Target, a MerR family DNA-binding transcriptional regulator from Pseudonocardiaceae: MASGRPVTTGELTKELGLSVRTVQRYRREGWISPVLVAQGQHARWDIDQVKEQLRVMAEKFRDAAGREQAPRPVRRGR

Starting binder, an antibody Fv: VH: EVQLVQSGAEVKKPGSSVKVSCKASGYNFRKSTISWVRQAPGQGLEWMGEIVAIFDLAYYAQKFQGRVTITADESTSTAYMELSSLRSEDTAVYYCARDTSDTDGLDYWGQGTLVTVSS VL: NFMLTQPHSVSESPGKTVTISCTRSSGSIGSKYVQWYQQRPGSAPTTVIYRDNKRPSGVPDRFSGSIDSSSNSASLTISGLKTEDEADYYCQSFDSSTGDLVFGGGTKLTVL

Predicted starting complex, target first:
């Protein structure tokens, strides 16, 4: 599960090829979670854990589409 | 060199659906998000939604929720956008564009696909 | 949600300098990166500024971006205007509460 030192949000975005806004959205949705929050409210991440969390979420959406009419990820707010 | 090549123009009737493809090359498709942006004639740019290719995870703008489906096929490095229940107001050029950590914005755009909705 | 407001059009003579504004209606403009896109007639947009003030490779240094916190706006400045700069220009930011991309309404630049 854990693979080494936790990485910054910047390192996570670079490893996954995502924008900071996408990582922040996934955290806000509860799809991913940091392994700790360092001084100054800076999140730290385990890359392998994030990948697994997102794989689980993708399967959940696929399973929901298979049982019901195509619910898509629901946009929060506006 | 990064390229996003979209499928050709389409003419559709109201009430039908359209599916536009966006084939990526010149980079690791798995490490990108593909956004879809449309532009009605003489109008500005409107974000429709996005797909994170490696996880096939889509997210949609509220305006399009329920009518748009965005998918990705990693094996062909191709993203798709399908818009259903078409109306004349959906006549627009539809663009795919790449979003990566390098720019935190849309750095490469497809050539655009004109979809005309008319009877 | 917020809006990014741009002037509908601006014009200026070759060799001069133009500034295109992009004003954010709520929330701080400086809290999120601003991108600028150039769209020539009949073409797809291309990036001229990202992360507020950075230029992609191949974009001339006469294009510059800035943020003004007091007016809650971003600006694209083009010096030494050339006729090839005639295009539509869009600013773009994102809504941190949703992650949605938000575009300004666009500005038509005419080089007279």
């Amino acid at each position: 599960m854990a693979s080494g030192r936790p990485v910054t949000t910047g390192e996570l975005t670079k490893e996954l090829g995502l924008s900071v806004r996408t990582v922040q959205r996934y955290r806000r949705e509860g799809w991913i979670s940091p392994v700790l929050v360092a001084q100054g409210q800076h999140a730290r991440w385990d890359i392998d854990q994030v990948k697994e969390q997102l794989r689980v979420m993708a399967e959940k959406f696929r399973d929901a589409a298979g049982r019901e009419q195509a619910p898509r990820p629901v946009r929060r707010g506006r | 060199e990064v390229q996003l090549v979209q499928s050709g123009a389409e003419v559709k009737k109201p009430g039908s659906s359209v599916k536009v493809s966006c084939k990526a090359s010149g980079y690791n498709f798995r490490k990108s998000t593909i956004s879809w942006v449309r532009q009605a004639p003489g109008q500005g740019l409107e974000w429709m939604g996005e797909i994170v290719a490696i996880f096939d995870l889509a997210y949609y703008a509220q305006k399009f929720q329920g009518r748009v489906t965005i998918t990705a096929d990693e094996s062909t490095s191709t993203a798709y956008m399908e818009l259903s229940s078409l109306r004349s107001e959906d006549t627009a050029v539809y663009y795919c564009a790449r979003d990566t950590s390098d720019t935190d914005g849309l750095d490469y755009w497809g050539q655009g696909t004109l979809v005309t909705v008319s009877s | 949600n917020f809006m990014l407001t741009q002037p509908h059009s601006v014009s200026e003579s070759p060799g001069k300098t133009v500034t295109i504004s992009c004003t954010r209606s709520s929330g701080s403009i400086g809290s999120k990166y601003v991108q600028w896109y150039q769209q020539r007639p009949g073409s797809a947009p291309t990036t001229v500024i990202y992360r507020d003030n950075k230029r992609p490779s191949g974009v001339p240094d006469r294009f510059s971006g800035s943020i003004d916190s007091s007016s809650n706006s971003a600006s694209l400045t083009i010096s030494g205007l050339k006729t090839e700069d005639e295009a539509d220009y869009y600013c773009q930011s994102f809504d941190s509460s949703t992650g949605d991309l938000v575009f300004g309404g666009g500005t038509k630049l005419t080089v007279l």

The site centered on target Arg21, a helix residue that formed salt bridges with heavy-chain Glu50 and Asp99 and lay against light-chain Phe94 and Leu101. Hydrophobic residues of CDR-H2 covered target Leu18, Leu54 and Ala58, while the CDR-L3 backbone hydrogen-bonded to target Arg28. Residues are numbered sequentially along each chain, not by an antibody scheme. All structures and binding effects described here were computed, not measured.

## Heavy-chain S101T

In the S101T variant, predicted binding was stronger than in the starting design. Ser101, in CDR-H3, had rested only against target Thr13. Threonine also reached target Lys14 and Gly17, its backbone hydrogen-bonded to Thr13, and heavy-chain Asp104 gained a hydrogen bond to the target's Arg21 backbone. The added methyl group probably seated the loop more snugly. This variant became the working design.

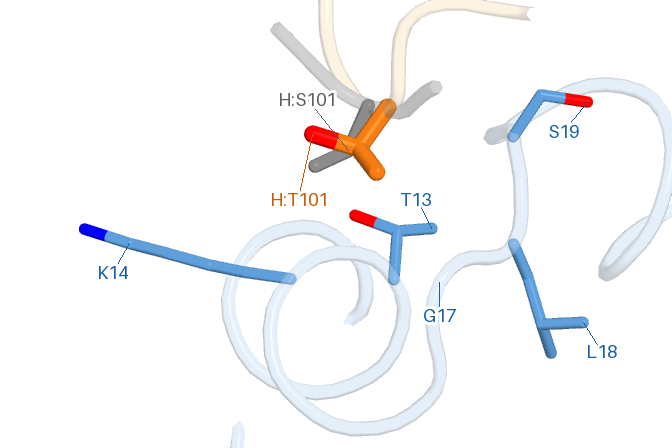
Heavy-chain S101T, with the old side chain in gray, the new one in orange, and target residues including Thr13, Lys14 and Gly17 in blue. The close-ups each come from a single predicted structure, whose polar contacts are dashed; only those that persist from model to model count as bonds in the text.

## Heavy-chain K31R

The binder with K31R was predicted to roughly match the working design. In CDR-H1, arginine kept lysine's packing and salt bridge with target Glu15 and added a hydrogen bond to that residue's backbone, while heavy-chain Thr101 lost its bond to target Thr13. Either positive side chain seemed to serve, and Lys31 stayed.

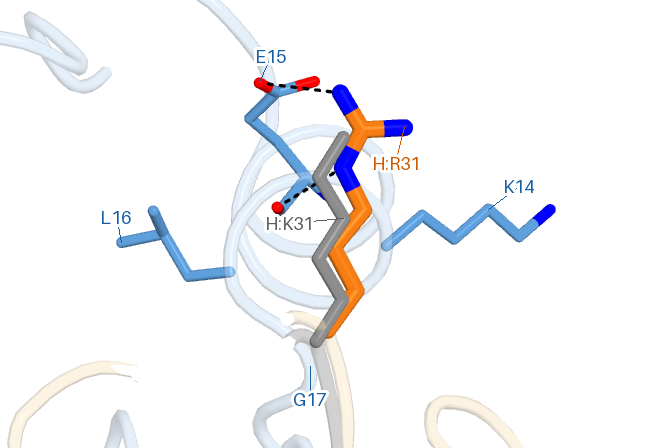
Heavy-chain K31R beside target Lys14, Glu15, Leu16 and Gly17.

## Heavy-chain V52I

The binder was modified through V52I, and its computed affinity fell sharply. Val52, in CDR-H2, had sat against target Leu18, but the isoleucine variant could not be placed reliably on the target, leaving no new contacts to compare. The space may have been too tight for another carbon. The edit was dropped.

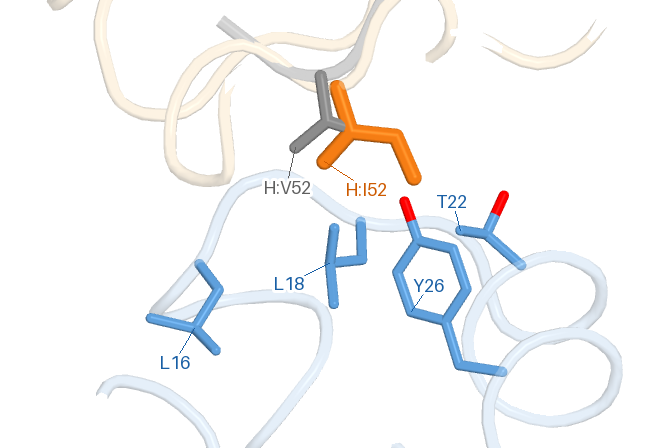
Heavy-chain V52I laid onto the earlier design's pose, near target Leu16, Leu18, Thr22 and Tyr26.

## Light-chain T98N

With T98N, the binder was modelled as comparable to the working design. The backbone of Thr98, in CDR-L3, had hydrogen-bonded to target Arg25, whereas asparagine only grazed Arg25 and Arg28. Heavy-chain Thr101 also lost its hydrogen bond to target Thr13 and its contact with Lys14. These losses apparently cost little, but without a gain Thr98 was retained.

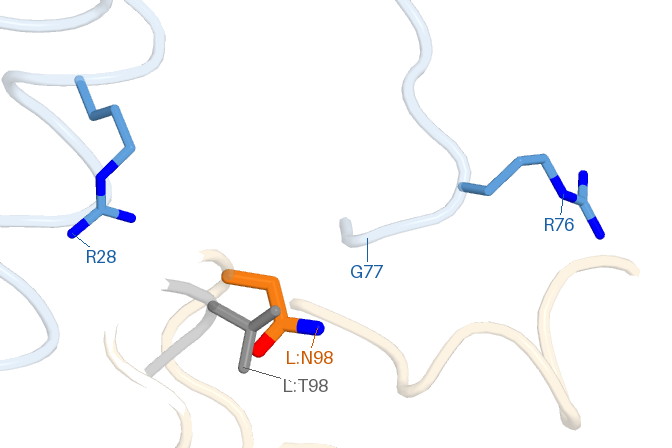
Light-chain T98N with target Arg28, Arg76 and Gly77.

## Heavy-chain F55S

When the F55S variant was assessed, its predicted binding was far weaker than that of the working design. Phe55, in CDR-H2, had lain across target Lys51, Leu54 and Arg55, with a backbone hydrogen bond to Arg62. Serine instead touched and hydrogen-bonded to target Tyr26. Contacts formed elsewhere with target Glu15 and Leu16, but others with Gly17, Leu18 and Ala58 disappeared. A small polar group evidently could not replace the ring's broad nonpolar surface, so Phe55 stayed.

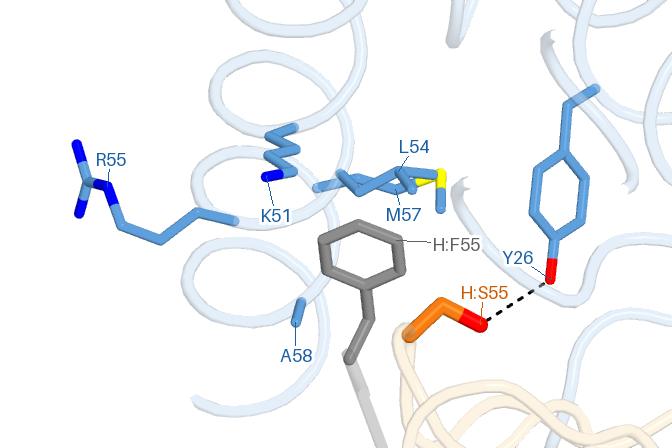
Heavy-chain F55S among target residues including Tyr26, Lys51, Leu54 and Arg55.

## Heavy-chain D99Y

Given D99Y, binding was expected to be greatly diminished. Asp99, in CDR-H3, had formed a salt bridge with target Arg21, and the variant yielded no trustworthy bound structure. Tyrosine removed the negative charge and added a bulky ring, either of which could have disturbed the fit around the arginine. Asp99 was kept.

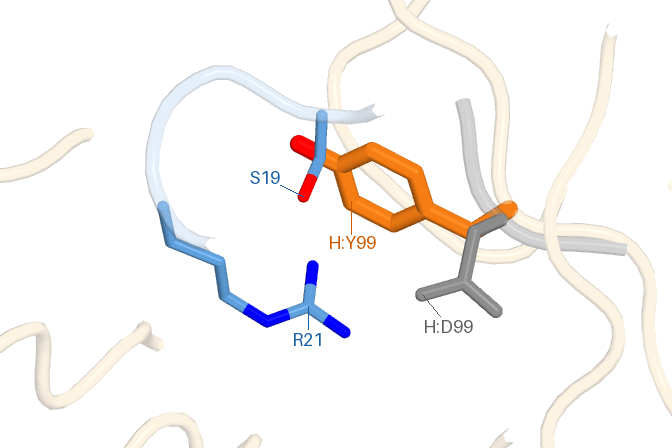
Heavy-chain D99Y superimposed on the earlier design's pose, with target Ser19 and Arg21.

## Heavy-chain T101P

In the T101P variant, the modelled hold on the target was much weaker than in the working design. Proline still touched target Thr13, Lys14 and Gly17 but lacked threonine's backbone hydrogen bond to Thr13. Hydrogen bonds from heavy-chain Thr33 to target Gly17 and from heavy-chain Asp104 to target Arg21 also vanished. Since earlier variants had lost the Thr13 bond harmlessly, wider distortion by the rigid proline seemed the likelier cause. Thr101 remained.

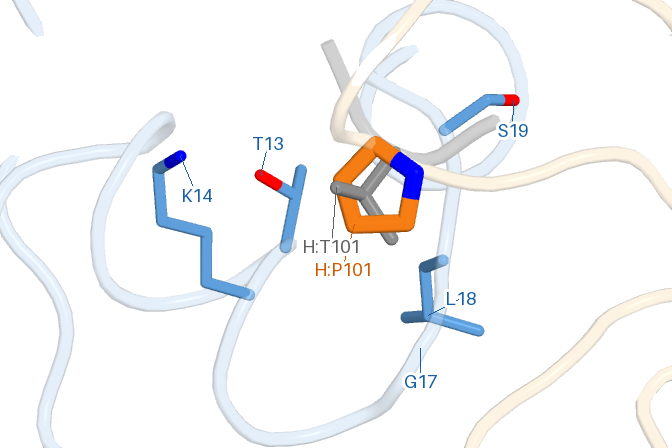
Heavy-chain T101P next to target Thr13, Lys14 and Gly17.

## Light-chain T98I

The binder with T98I was predicted to underperform the working design. The backbone hydrogen bond at this position moved from target Arg25 to Arg75. Heavy-chain Thr101 lost the same contacts as with T98N, and heavy-chain Asp104 traded its bond to the target's Arg21 backbone for a salt bridge. This position may have preferred a polar side chain, though the contacts did not settle why. The edit was set aside.

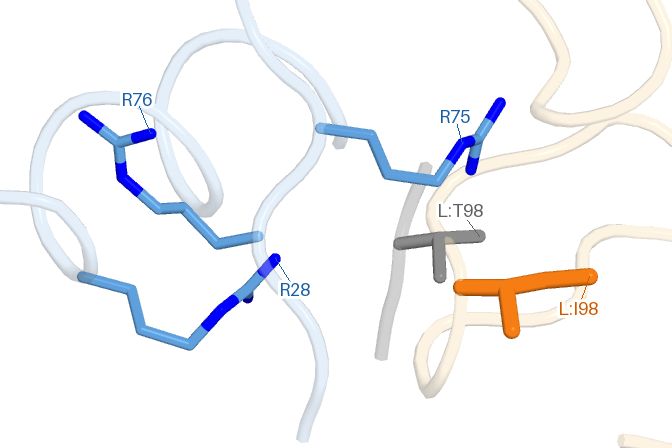
Light-chain T98I with target Arg28, Arg75 and Arg76.

## Light-chain F94Y

After the F94Y edit, computed affinity held about steady. Both aromatic rings lay against target Arg21 from CDR-L3, and the tyrosine hydroxyl added a hydrogen bond to target Gln24. Such a bond can bring little net benefit when it merely replaces bonds to water. The working design kept Phe94.

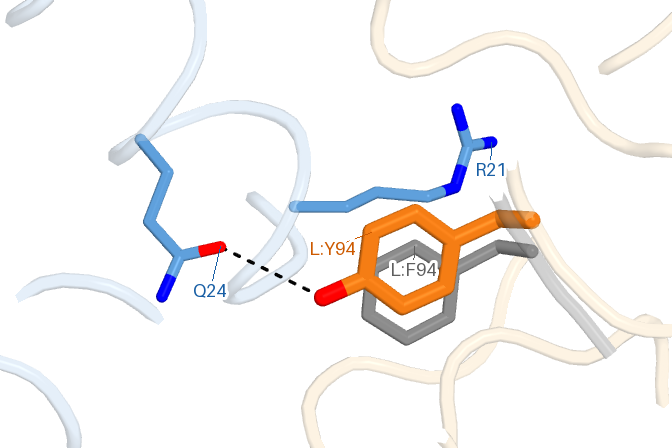
Light-chain F94Y beside target Arg21 and Gln24.

## Heavy-chain D99W

With D99W, the binder was modelled as far weaker than the working design. Aspartate had paired with target Arg21, whereas tryptophan, like tyrosine, gave no dependable arrangement of the complex. Both replacements were large and uncharged, so crowding could not be separated from loss of the salt bridge. The edit was discarded.

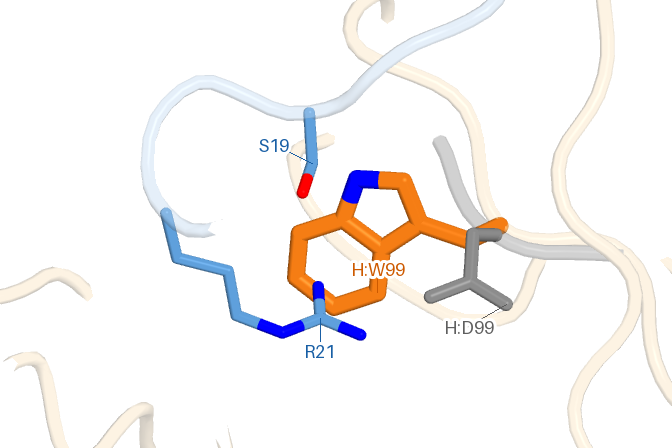
Heavy-chain D99W laid onto the earlier design's pose, near target Ser19 and Arg21.

## Heavy-chain D104L

For the D104L variant, predicted binding was far below that of the working design. Asp104, in CDR-H3, had hydrogen-bonded to the backbone of target Arg21, and the variant's position on the target was uncertain. Leucine has a similar branched shape but no side-chain oxygen to accept a hydrogen bond, suggesting that polarity mattered here. Asp104 stayed.

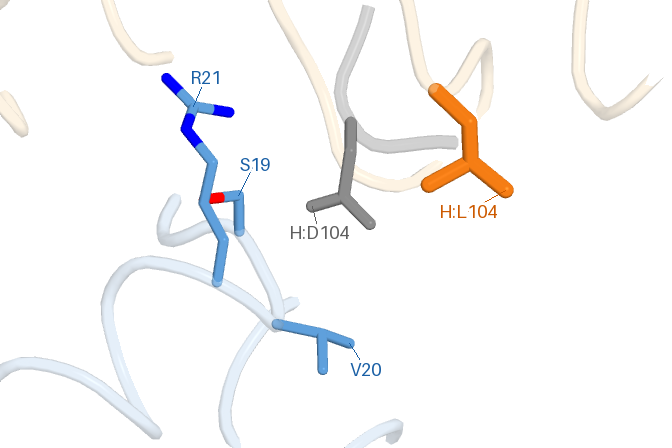
Heavy-chain D104L overlaid on the earlier design's pose, with target Ser19, Val20 and Arg21.

## Light-chain L101W

Given L101W, binding was expected to be diminished. Tryptophan touched target Arg21 from CDR-L3 as leucine had, but the binder shifted. The heavy chain gained contacts with target Glu29 and Met57, while its Lys31 lost the salt bridge to target Glu15 and its Thr33 lost the hydrogen bonds to target Gly17. The larger ring probably pushed the partners out of register, and the edit was not kept.

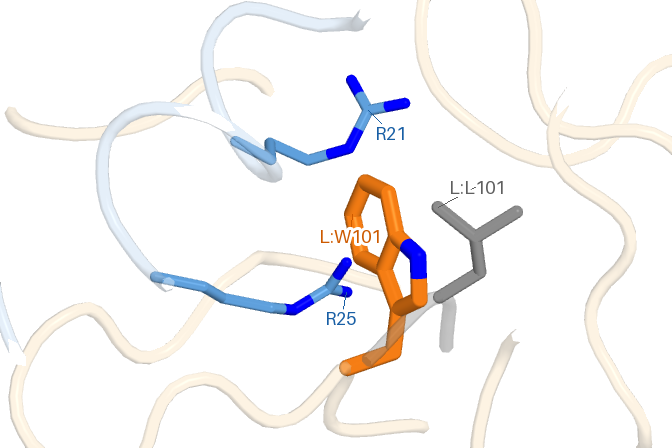
Light-chain L101W alongside target Arg21 and Arg25.

## Heavy-chain D56G

In the D56G variant, predicted binding was stronger than in the working design. Asp56, in CDR-H2, had formed a salt bridge with target Arg62, whereas glycine only brushed target Glu68. Elsewhere, heavy-chain Asp104 gained a salt bridge with target Arg21. The local contacts did not explain the improvement, although glycine's backbone freedom may have let the loop settle. The working design now carried heavy-chain S101T and D56G.

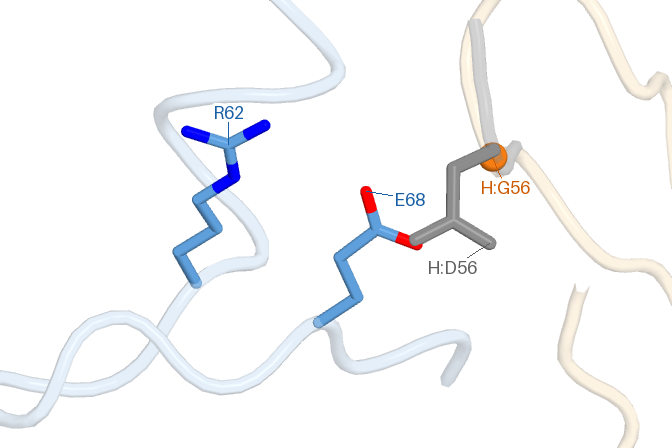
Heavy-chain D56G with target Arg62 and Glu68.

## Heavy-chain V52L

The binder with V52L was predicted to bind less well than the working design. Leucine preserved valine's contact with target Leu18, and other heavy-chain residues gained packing against target Tyr26 and Leu18. However, heavy-chain Tyr59, Tyr60 and Gln65 each lost an interaction with target Arg72. Together with V52I, this suggested that extra bulk here disturbed the wider fit. Val52 was retained.

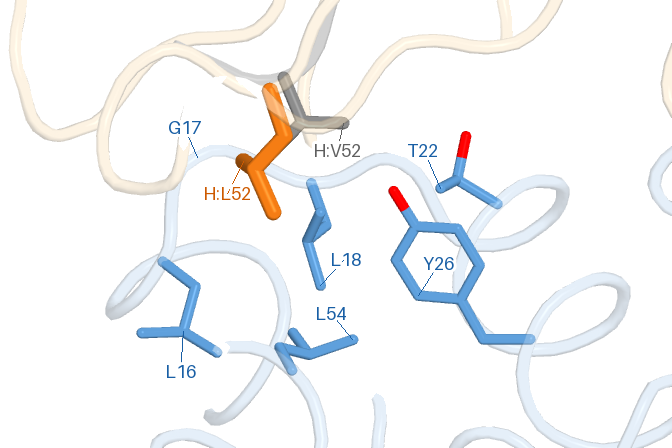
Heavy-chain V52L among target residues including Leu18, Thr22 and Tyr26.

## Heavy-chain K31L

The binder was modified through K31L, and its computed affinity dropped steeply. Lysine had packed and formed a salt bridge with target Glu15, while leucine produced no reliable complex. Because arginine had been tolerated, the positive charge was probably the important feature. Lys31 remained.

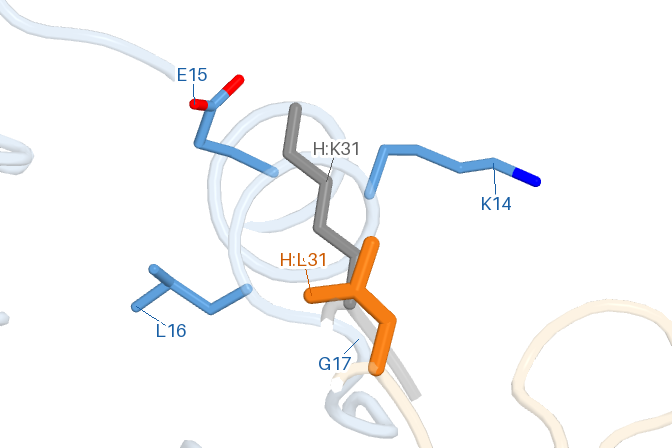
Heavy-chain K31L laid onto the earlier design's pose, beside target Lys14, Glu15 and Leu16.

## Heavy-chain E50S

With E50S, the binder was modelled as much weaker than the working design. Glu50, in CDR-H2, had formed salt bridges with target Arg21 and Arg25 and a hydrogen bond with Thr22. Serine scarcely reached Arg21, and the binder moved, gaining contacts at target Leu18 and Tyr26 but losing others at Glu15 and Gly17. The short, neutral side chain apparently could not hold the two arginines, so Glu50 stayed.

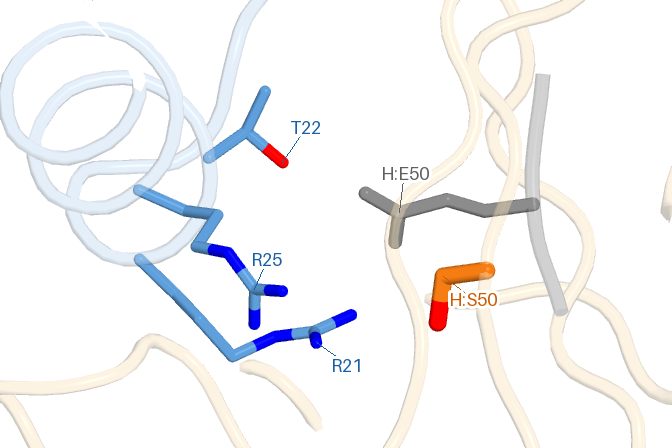
Heavy-chain E50S with target Arg21, Thr22 and Arg25.

## Light-chain S97F

When the S97F variant was assessed, its predicted binding was stronger than that of the working design. This CDR-L3 position kept its backbone hydrogen bond to target Arg28, and the new ring lay against target loop residues Pro73, Val74 and Arg75. Light-chain Asp95 gained a salt bridge with target Arg75, heavy-chain contacts around target Gln69 and Arg72 rearranged, and one with target Leu54 was lost. The ring plausibly gave the target loop a nonpolar surface to rest on. S97F joined the working design.

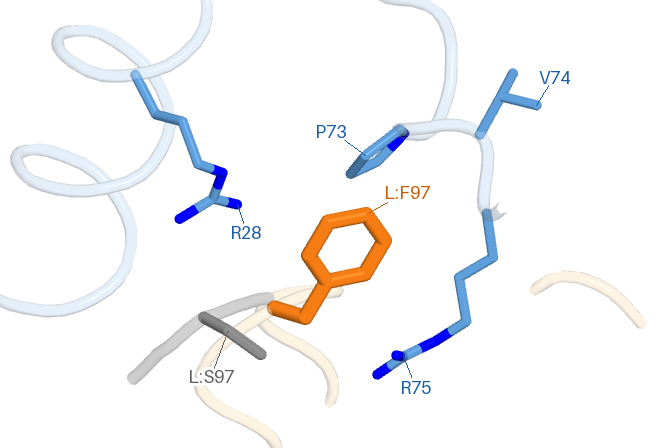
Light-chain S97F with target Arg28, Pro73, Val74 and Arg75.

## Light-chain D100T

Given D100T, binding was expected to be greatly reduced. Asp100, in CDR-L3, had formed a salt bridge with target Arg72, but threonine made no lasting contact. Heavy-chain Tyr59 and Tyr60 lost packing along target Gln69, Arg72 and Pro73, although heavy-chain Leu57 reached target Phe61. The charge pair had probably helped hold the target loop in place, and the edit was dropped.

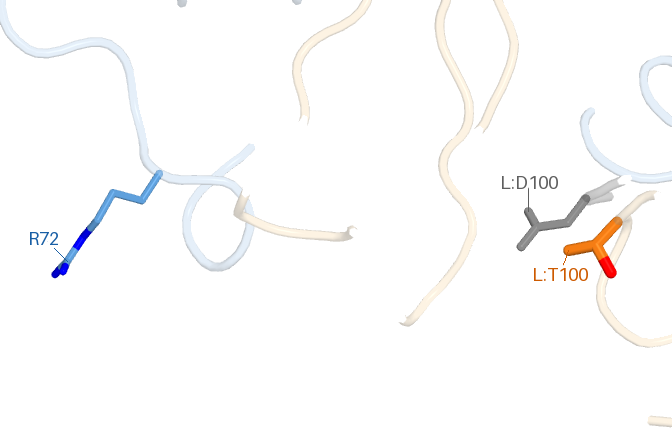
Light-chain D100T beside target Arg72.

## The final design and what the target favored

The best design combined heavy-chain S101T and D56G with light-chain S97F, and it was predicted to bind far better than the starting design.

Final sequence: VH: EVQLVQSGAEVKKPGSSVKVSCKASGYNFRKSTISWVRQAPGQGLEWMGEIVAIFGLAYYAQKFQGRVTITADESTSTAYMELSSLRSEDTAVYYCARDTTDTDGLDYWGQGTLVTVSS VL: NFMLTQPHSVSESPGKTVTISCTRSSGSIGSKYVQWYQQRPGSAPTTVIYRDNKRPSGVPDRFSGSIDSSSNSASLTISGLKTEDEADYYCQSFDSFTGDLVFGGGTKLTVL

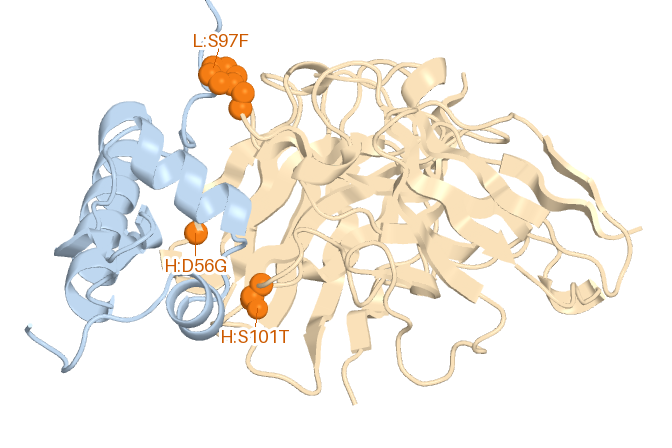
The whole final complex, with the target in pale blue, the binder in pale orange, and side chains that differ from the start as orange spheres.

The predictions favored a binder that answered the target's charges. Heavy-chain Glu50, Asp99 and Asp104 surrounded target Arg21 with acidic groups, with Glu50 also reaching target Arg25. Light-chain Asp100 paired with target Arg72, and either lysine or arginine at heavy-chain position 31 suited target Glu15. Not every salt bridge was needed, since glycine did better than aspartate at heavy-chain position 56.

For packing, the predictions favored side chains sized to their surroundings. On the heavy chain, these were valine at 52 against target Leu18, phenylalanine at 55 against target Lys51 and Leu54, and threonine at 101 beside target Thr13, Lys14 and Gly17. On the light chain, they were phenylalanine or tyrosine at 94 and leucine at 101 against target Arg21, with phenylalanine at 97 along target Pro73 to Arg75.

The predictions argued against uncharged replacements at the key charge pairs, added bulk at heavy-chain 52 or light-chain 101, serine at heavy-chain 55, proline at heavy-chain 101 and isoleucine at light-chain 98. They favored adding packing where there was room, while leaving the acidic cluster around target Arg21 intact.